User: What is the target, and where does the binder sit on it?

Advisor: The target is GldH, a gliding motility lipoprotein from Bacteroidota. The site spans strands and neighboring loops, mixing hydrophobic side chains with charged and polar ones.

User: The binder is a 77-residue minibinder, and these are the sequences.

Target: MKKVSFNKFLLASIIITAFHGCATIDVFEKNTPIPGNKWSRDFAATGSFEITDTASYYNIYIVLRHTDSYNYNNIWLNVGVMSPGDSMRFQKMDLTLGNDRDGWEGTGMNDIWEVRKLLFGQPRRFVRPGSYNFSIRHIMRDDPLPHVMSAGLRIEKAP

Starting binder: SFLEARMRLLQALIDIVNQARRPVKDAIRALNGGDDDAQNDSPEGRFLRALLEFLTDIKNAFVDQLFDTETAWKDNQ

Predicted complex (target, then binder):
């Protein structure tokens, strides 16, 4: 009886996985869980990402997950981005989450909804290569703001 | 695939936690006399609400993982 070598099957699996990994290396996403689903005004969802290609356009999304119990149709965010060698620059963003007629926007899973919204409203190029940092805080009146599960950033090359 | 199996496992775990949440929600409703707007400040009422919050936090953590796993699965297509 011929034995199929486990190492050869494992090596082929690694090669296939590595190829798919290369296809996904142009995608960054980090979602920061909000402790207790109660977003303190002084809690920032933060992260960093690496850019080497300054010629391509990227879709830069703010990603938010909230429960069905979220009390508003929108959320105001203060979003900071720090380019290599620069200070962090902030912009305010009004993220629509739904309306009373049509319900919650985005993708629903159980009683949880995820929305993605372009930070700049359009694809952008990065002006410098290197490490970028981001910071996301809410600027709603509530402190803490309940029923928010996570906030994050997703970056992928635009077509 | 691993990601598909993980998604199925997470959904099953979510279902189990929701099964545990249902009798707690029913007990809270019964303690409030069927009034969803009323809150009972007895030790029993406070305990049941704390228990429901704990179970809901567990369910929400599994849902977050399900979103992340689905995102990874789509990104590998």
């Amino acid at each position: 009886m011929k034995k199929v070598s486990f190492n050869k099957f494992l090596l082929a699996s690694i090669i296939i996985t590595a190829f798919h990994g290369c296809a996904t290396i142009d995608v960054f996403e980090k979602n920061t869980p909000i402790p207790g689903n109660k977003w303190s005004r002084d809690f920032a969802a933060t992260g960093s990402f690496e850019i080497t290609d300054t010629a391509s356009y990227y879709n830069i999304y703010i990603v938010l997950r909230h429960t069905d119990s979220y009390n508003y149709n929108n959320i105001w965010l203060n979003v900071g981005v720090m380019s290599p060698g620069d200070s962090m620059r902030f912009q305010k963003m009004d993220l629509t989450l739904g309306n009373d007629r049509d319900g919650w926007e985005g993708t629903g899973m159980n009683d949880i909804w995820e929305v993605r919204k372009l930070l700049f409203g359009q694809p952008r190029r990065f002006v410098r290569p290197g490490s970028y940092n981001f910071s996301i805080r809410h600027i709603m009146r509530d402190d803490p703001l309940p029923h928010v599960m996570s906030a994050g950033l997703r970056i992928e090359k635009a077509p | 695939s691993f990601l598909e199996a993980r998604m199925r496992l997470l959904q099953a775990l979510i279902d189990i936690v929701n099964q545990a949440r249902r009798p707690v929600k029913d007990a809270i409703r019964a303690l409030n006399g069927g009034d969803d707007d009323a809150q009972n400040d007895s030790p029993e009422g406070r305990f049941l609400r704390a228990l429901l919050e704990f179970l809901t936090d567990i369910k929400n953590a599994f849902v977050d993982q399900l979103f992340d796993t689905e995102t990874a699965w789509k990104d590998n297509q």

How do they meet?

Advisor: All structures and outcomes here are computed, and none comes from a measurement. The binder starts out docked through helix 2. Its Val63, Leu66, Phe67 and Glu70 cover a patch around target Met109 and Ile112. Salt bridges flank the patch, including binder Lys59 to target Asp111, and binder Asp64 and Asp68 to target Arg65.

User: What does the replacement N76Q do?

Advisor: Computed binding is essentially unchanged, so the starting design remains the running best. Binder position 76 lies at the end of helix 2, where neither asparagine nor the longer glutamine makes lasting contact with the target.

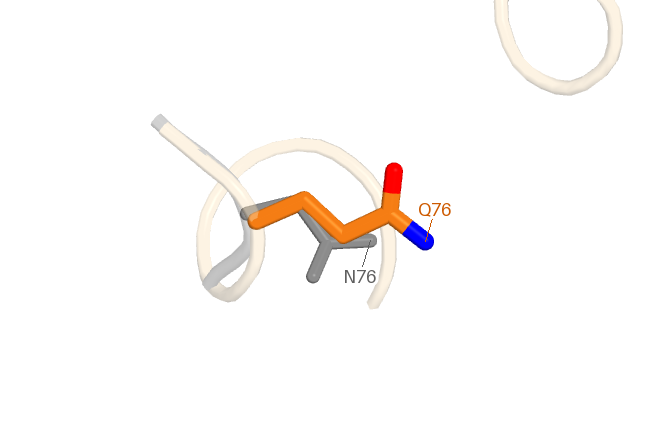
N76Q is shown with the old side chain gray and the new one orange, with no target residue (blue in close-ups) near enough to draw. Throughout, dashed lines are the polar contacts of just the one model drawn; the description keeps to bonds found in a majority of the models.

User: What about K59E with D64K?

Advisor: The pair is predicted to weaken binding greatly. Binder Lys59 paired with target Asp111, while binder Asp64 paired with target Arg65 and lay against Met149. The variant cannot be placed reliably. Each reversal would bring like charges together, a plausible cause, though their separate effects are unknown.

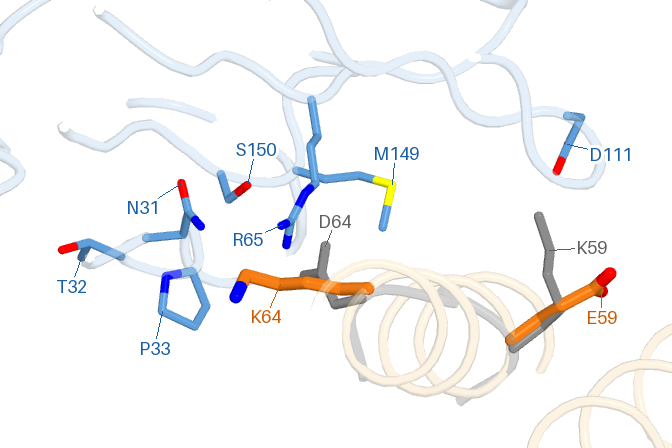
K59E and D64K are overlaid on the earlier pose near target Arg65, Asp111 and Met149.

User: How do Q11D and Q39E fare together?

Advisor: This variant ranks far higher and becomes the running best. On helix 1, binder Gln11 only grazed target Asn110, whereas Asp11 hydrogen-bonds to it, including through backbone. Binder loop position 39 has no steady contact before or after.

The pose shifts: binder Ile14 and Asp15 also engage target Asn110, and binder Lys59 meets target Met149, while binder Asp68 loses its bridge to target Arg65. A short carboxylate may suit the asparagine's amide, but neither replacement can be credited alone.

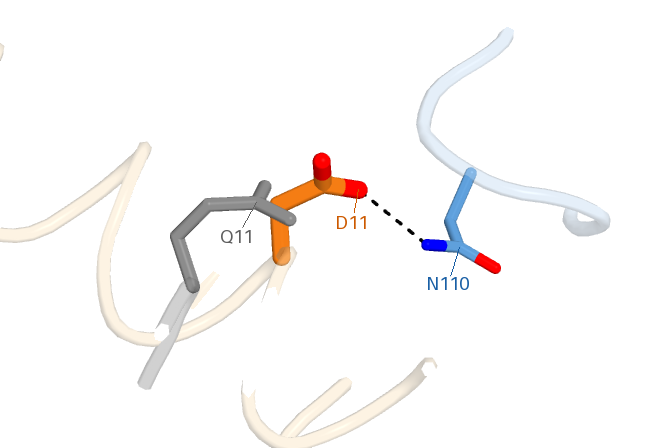
Q11D is shown beside target Asn110.

User: What happens with D11S and F67L?

Advisor: Computed binding goes down sharply. Binder Asp11 hydrogen-bonded to target Asn110, and binder Phe67 lay against target Arg65, Thr107, Met109, Ile112 and Glu114. No dependable pose emerges with the smaller side chains, and this variant cannot divide the blame between them.

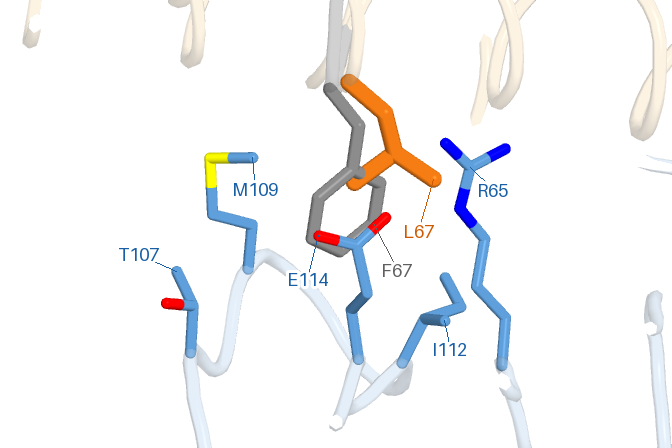
F67L is overlaid on the earlier pose among target Arg65, Thr107, Met109, Ile112 and Glu114.

User: And D15E with F67L?

Advisor: The calculation strongly disfavors this pair. Glutamate lengthens binder Asp15, which hydrogen-bonded to target Asn110, while leucine again removes the ring of binder Phe67. The new contacts are uncertain. The shared F67L is a suspect, although it has not been isolated.

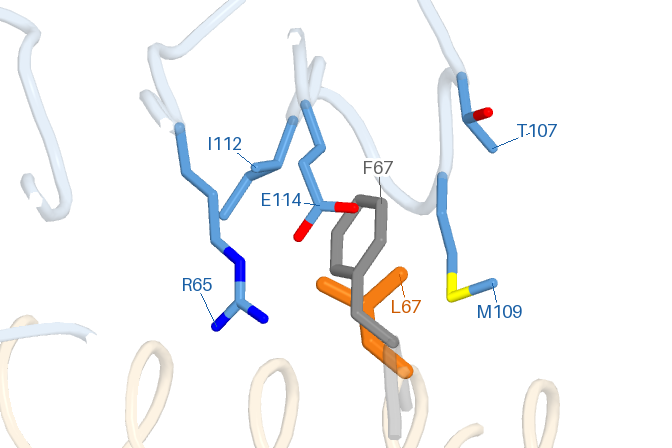
F67L is shown with target Arg65, Thr107, Met109, Ile112 and Glu114.

User: What do D36E and F67I give?

Advisor: The variant is predicted to bind much more weakly, with no trustworthy pose. Binder Asp36, in a loop, only brushed target Lys38. That makes exchanging the flat ring of binder Phe67 for branched isoleucine the likelier cause, by inference.

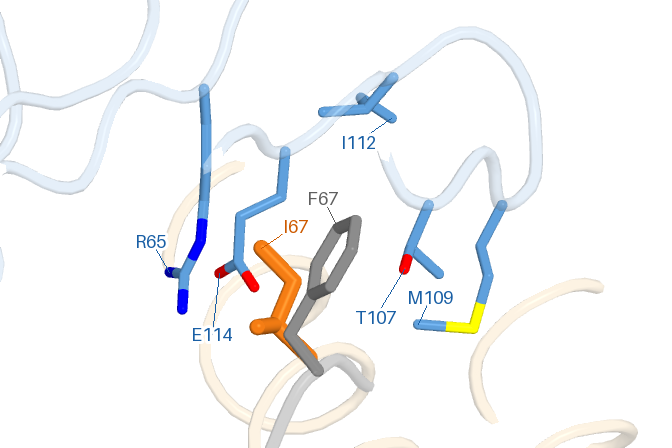
F67I is overlaid on the earlier pose near target Arg65, Met109 and Ile112.

User: What does F67L do alone?

Advisor: It ranks far lower, and the binder has no reliable placement. This replacement is therefore enough for a large predicted loss without any change at binder Asp11 or Asp15. Leucine is hydrophobic, but probably cannot cover the surface from target Met109 and Ile112 across to Arg65 as the ring does.

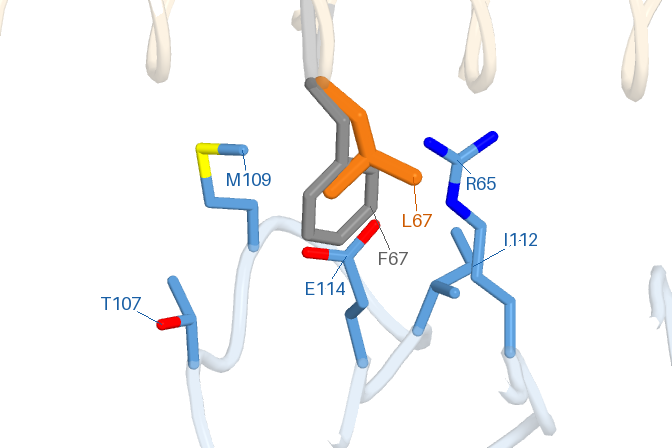
F67L is laid onto the earlier pose beside target Arg65, Thr107, Met109, Ile112 and Glu114.

User: How does D15K compare with the running best?

Advisor: It is predicted to weaken binding. Binder Asp15 on helix 1 hydrogen-bonded to target Asn110, which lysine hardly touches. Lysine is longer and its charged end cannot accept a hydrogen bond, so it probably matches that amide less well.

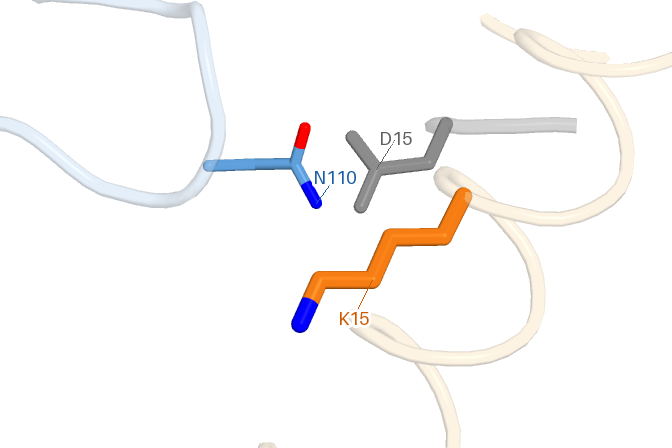
D15K is shown next to target Asn110.

User: What about F67Y with E70L?

Advisor: Computed binding falls steeply, and no clear pose results. Tyrosine adds a hydroxyl to binder Phe67, while leucine replaces binder Glu70, which rested on target Met109. The hydroxyl may be hard to accommodate, but the accompanying replacement prevents a verdict on tyrosine alone.

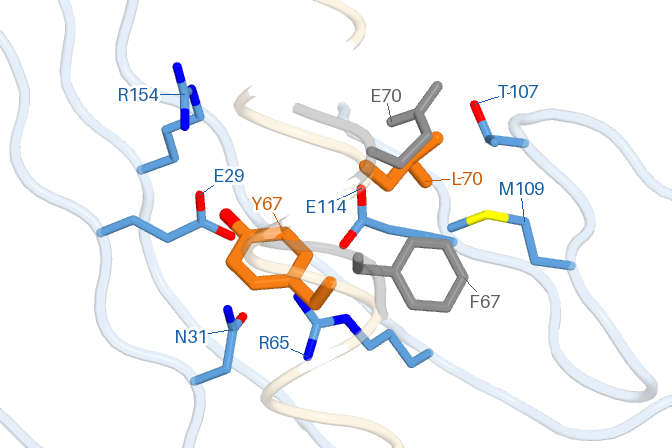
F67Y and E70L are overlaid on the earlier pose near target Arg65, Thr107, Met109 and Glu114.

User: And F67N?

Advisor: It is heavily disfavored by the calculation, leaving the binder's position uncertain. Asparagine is small and polar, so it presumably cannot replace the ring's hydrophobic packing against target Met109 and Ile112.

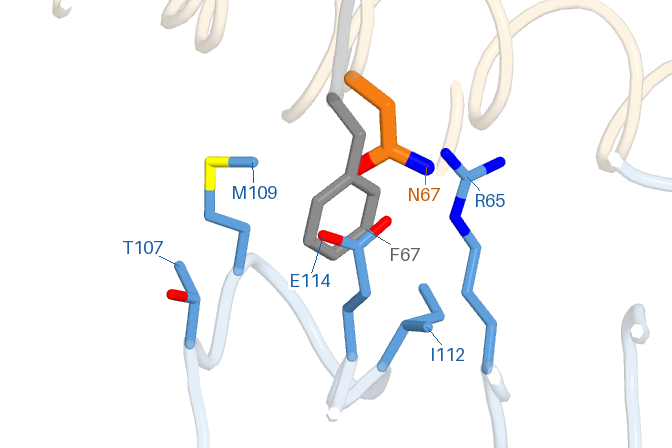
F67N is laid onto the earlier pose among target Arg65, Thr107, Met109, Ile112 and Glu114.

User: What is the effect of L66V?

Advisor: This variant is predicted to bind far more weakly. Binder Leu66 on helix 2 leaned on target Met109, and with valine there is no credible pose. Valine is shorter and branches close to the backbone, so it may both fall short of the methionine and support the helix less well.

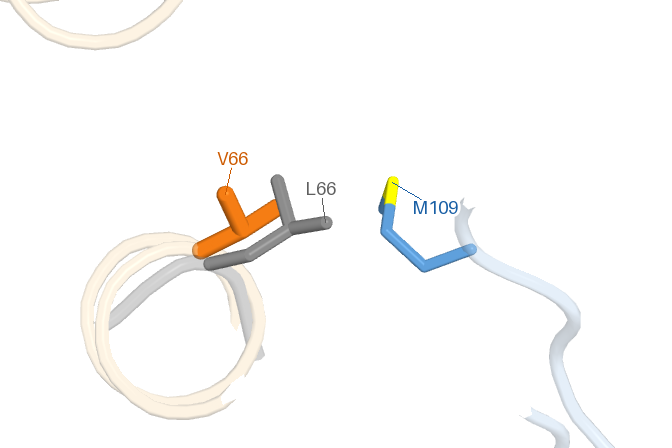
L66V is shown beside target Met109.

User: How does E70K fare?

Advisor: It is predicted to strengthen binding and joins Q11D and Q39E in the running best. Binder Lys70 packs against target Met109, as glutamate did. The pose shifts, and binder Asp57 gains a hydrogen bond to the backbone of target Gly36. The benefit may come from this repositioning, since the local contact does not explain it.

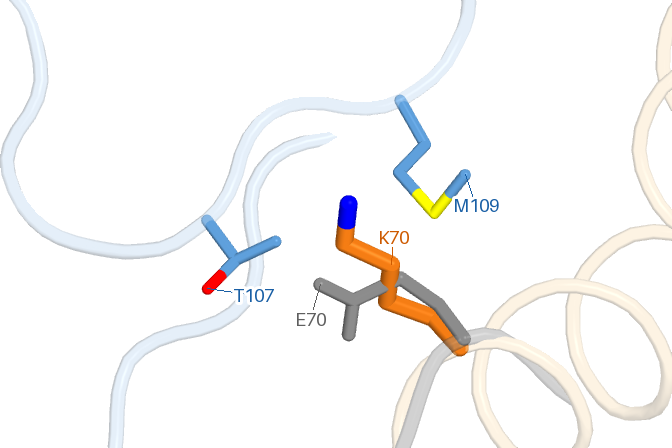
E70K is shown near target Thr107 and Met109, with the old binder laid onto the new pose.

User: What does R6L do?

Advisor: It ranks far below the running best. Binder Arg6 on helix 1 only skimmed target Phe19, while leucine packs against it and the pose moves. That residue lies outside the main site. The contacts do not explain the loss, but they show that added hydrophobic contact need not help.

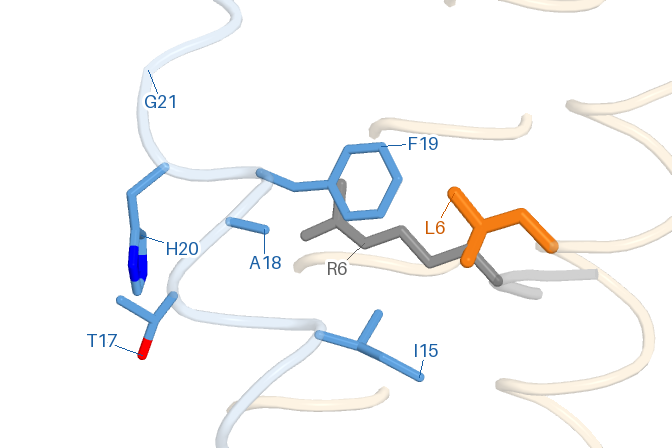
R6L is shown with target Phe19 and its neighbors, including Ala18 and His20.

User: What about F67M?

Advisor: Computed binding goes down by a large margin. Binder Met67 keeps the ring's contacts with target Arg65, Met109, Ile112 and Glu114, but misses Thr107. In the shifted pose, binder Asp11 and Ile14 let go of target Asn110. Binder Val63 meets that residue instead, and binder Asp64 and Asp68 gain interactions with target Arg65, without making up the difference. A flexible chain may seat the binder less well than a rigid ring.

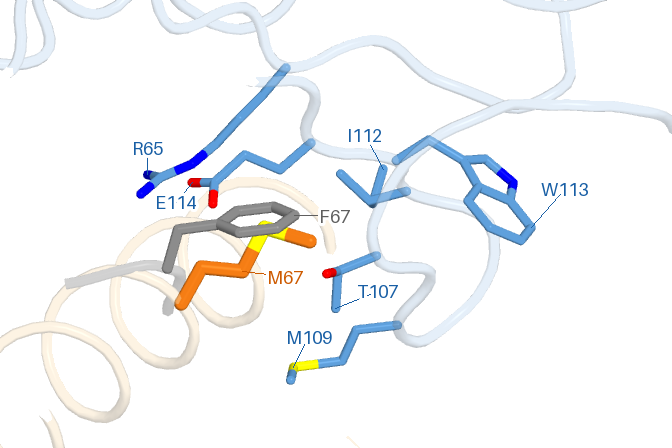
F67M is shown among target Arg65, Thr107, Met109, Ile112 and Glu114.

User: And D64S?

Advisor: It ranks about level, and the running best keeps Asp64. Serine hydrogen-bonds to target Arg65 in place of the salt bridge. As the pose shifts, binder Asp68 pairs with that arginine and binder Asp75 reaches target Val27 and Arg154, while binder Asp11 and Ile14 lose target Asn110. The gains and losses may roughly cancel.

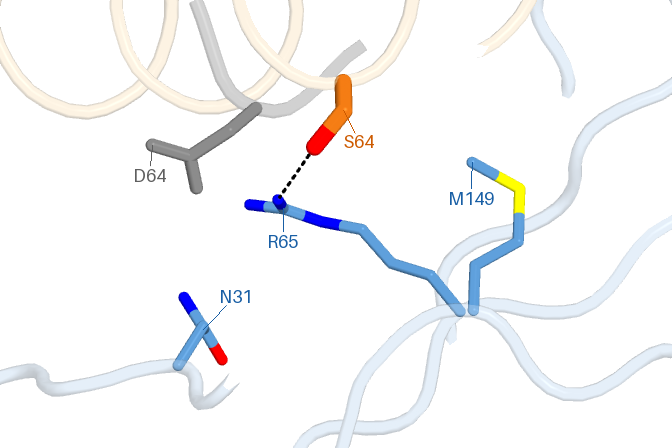
D64S is shown near target Asn31, Arg65 and Met149.

User: What happens with K70V?

Advisor: Predicted binding stays about the same, so Lys70 is retained. Valine still rests on target Met109, and binder Asn18 gains a hydrogen bond to target Asn110. A positive charge thus seems unnecessary at binder position 70, and E70K may have helped by removing a negative one.

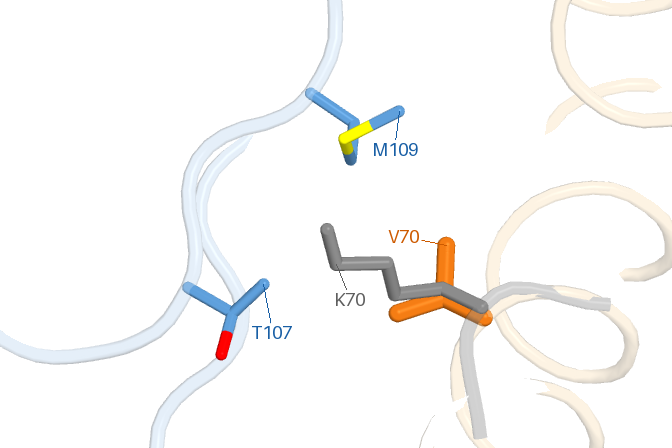
K70V is shown beside target Thr107 and Met109.

User: How does A5D compare?

Advisor: It is favored by the calculation and is carried into the running best. Neither alanine nor aspartate at this helix 1 position makes steady target contact. Elsewhere, binder Asn18 hydrogen-bonds to target Asn110, and binder Asn60 packs against target Pro33 and hydrogen-bonds to the backbone of target Met149. The effect appears indirect, and its mechanism is unclear.

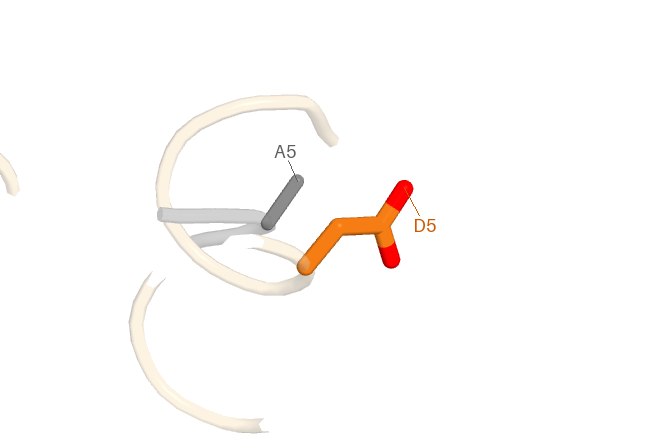
A5D is shown with no target residue close enough to draw.

User: What do D11E and K74P do together?

Advisor: They are predicted to weaken binding severely, and the variant has no reliable pose. Binder Asp11 hydrogen-bonded to target Asn110, and binder Lys74 to target Thr107. Glutamate may overshoot its partner, while proline removes the lysine's amine and could distort the end of helix 2. Either or both could be responsible.

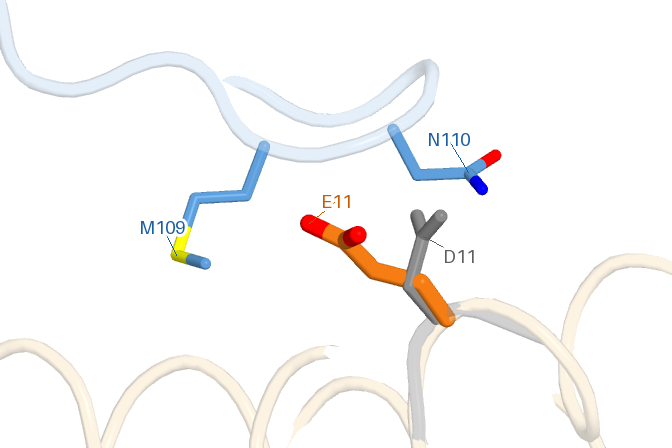
D11E is overlaid on the earlier pose beside target Met109 and Asn110.

User: Which design is best overall?

Advisor: The design carrying A5D, Q11D, Q39E and E70K ranks far above the start, and its interface is predicted with confidence.

Final binder: SFLEDRMRLLDALIDIVNQARRPVKDAIRALNGGDDDAENDSPEGRFLRALLEFLTDIKNAFVDQLFDTKTAWKDNQ

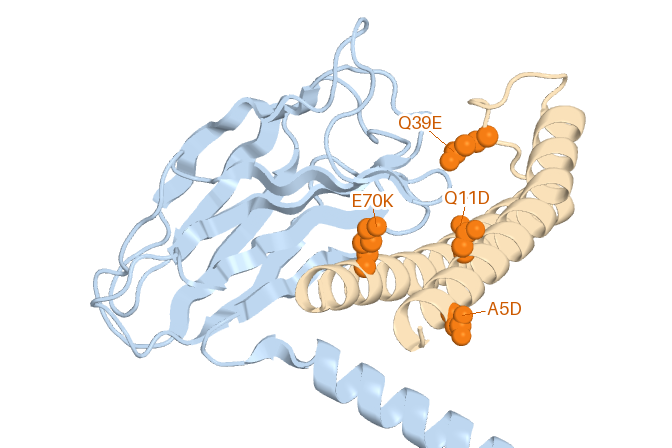
The whole final complex has the target in pale blue and the binder in pale orange, with side chains that differ from the start as orange spheres.

User: What does this target want from a binder?

Advisor: The predictions favor a hydrophobic center on helix 2. Binder Phe67 spreads over target Arg65, Thr107, Met109, Ile112 and Glu114, with binder Leu66 on target Met109 and binder Val63 on target Ile112 and Met149. At binder position 70, lysine or valine is preferred to glutamate.

They also favor helix 1 gathering around target Asn110, with short hydrogen-bonding side chains at binder Asp11, Asp15 and Asn18, and packing from Ile14. Along helix 2, binder Asp57 and Asn60 bond to target backbone, binder Thr71 to target Arg116, and binder Lys74 to target Thr107. Binder Lys59 and Asp64 complement the charges of target Asp111 and Arg65, although serine is tolerated in place of Asp64. Binder Asp5 is favored without steady contact of its own.

The predictions argue against exchanging binder Phe67 for leucine, methionine or asparagine, shortening Leu66 to valine, placing lysine at position 15, or placing leucine at position 6. The charge reversals at binder positions 59 and 64, isoleucine or tyrosine at 67, and glutamate at 11 with proline at 74 are also disfavored, but that evidence comes only from paired replacements.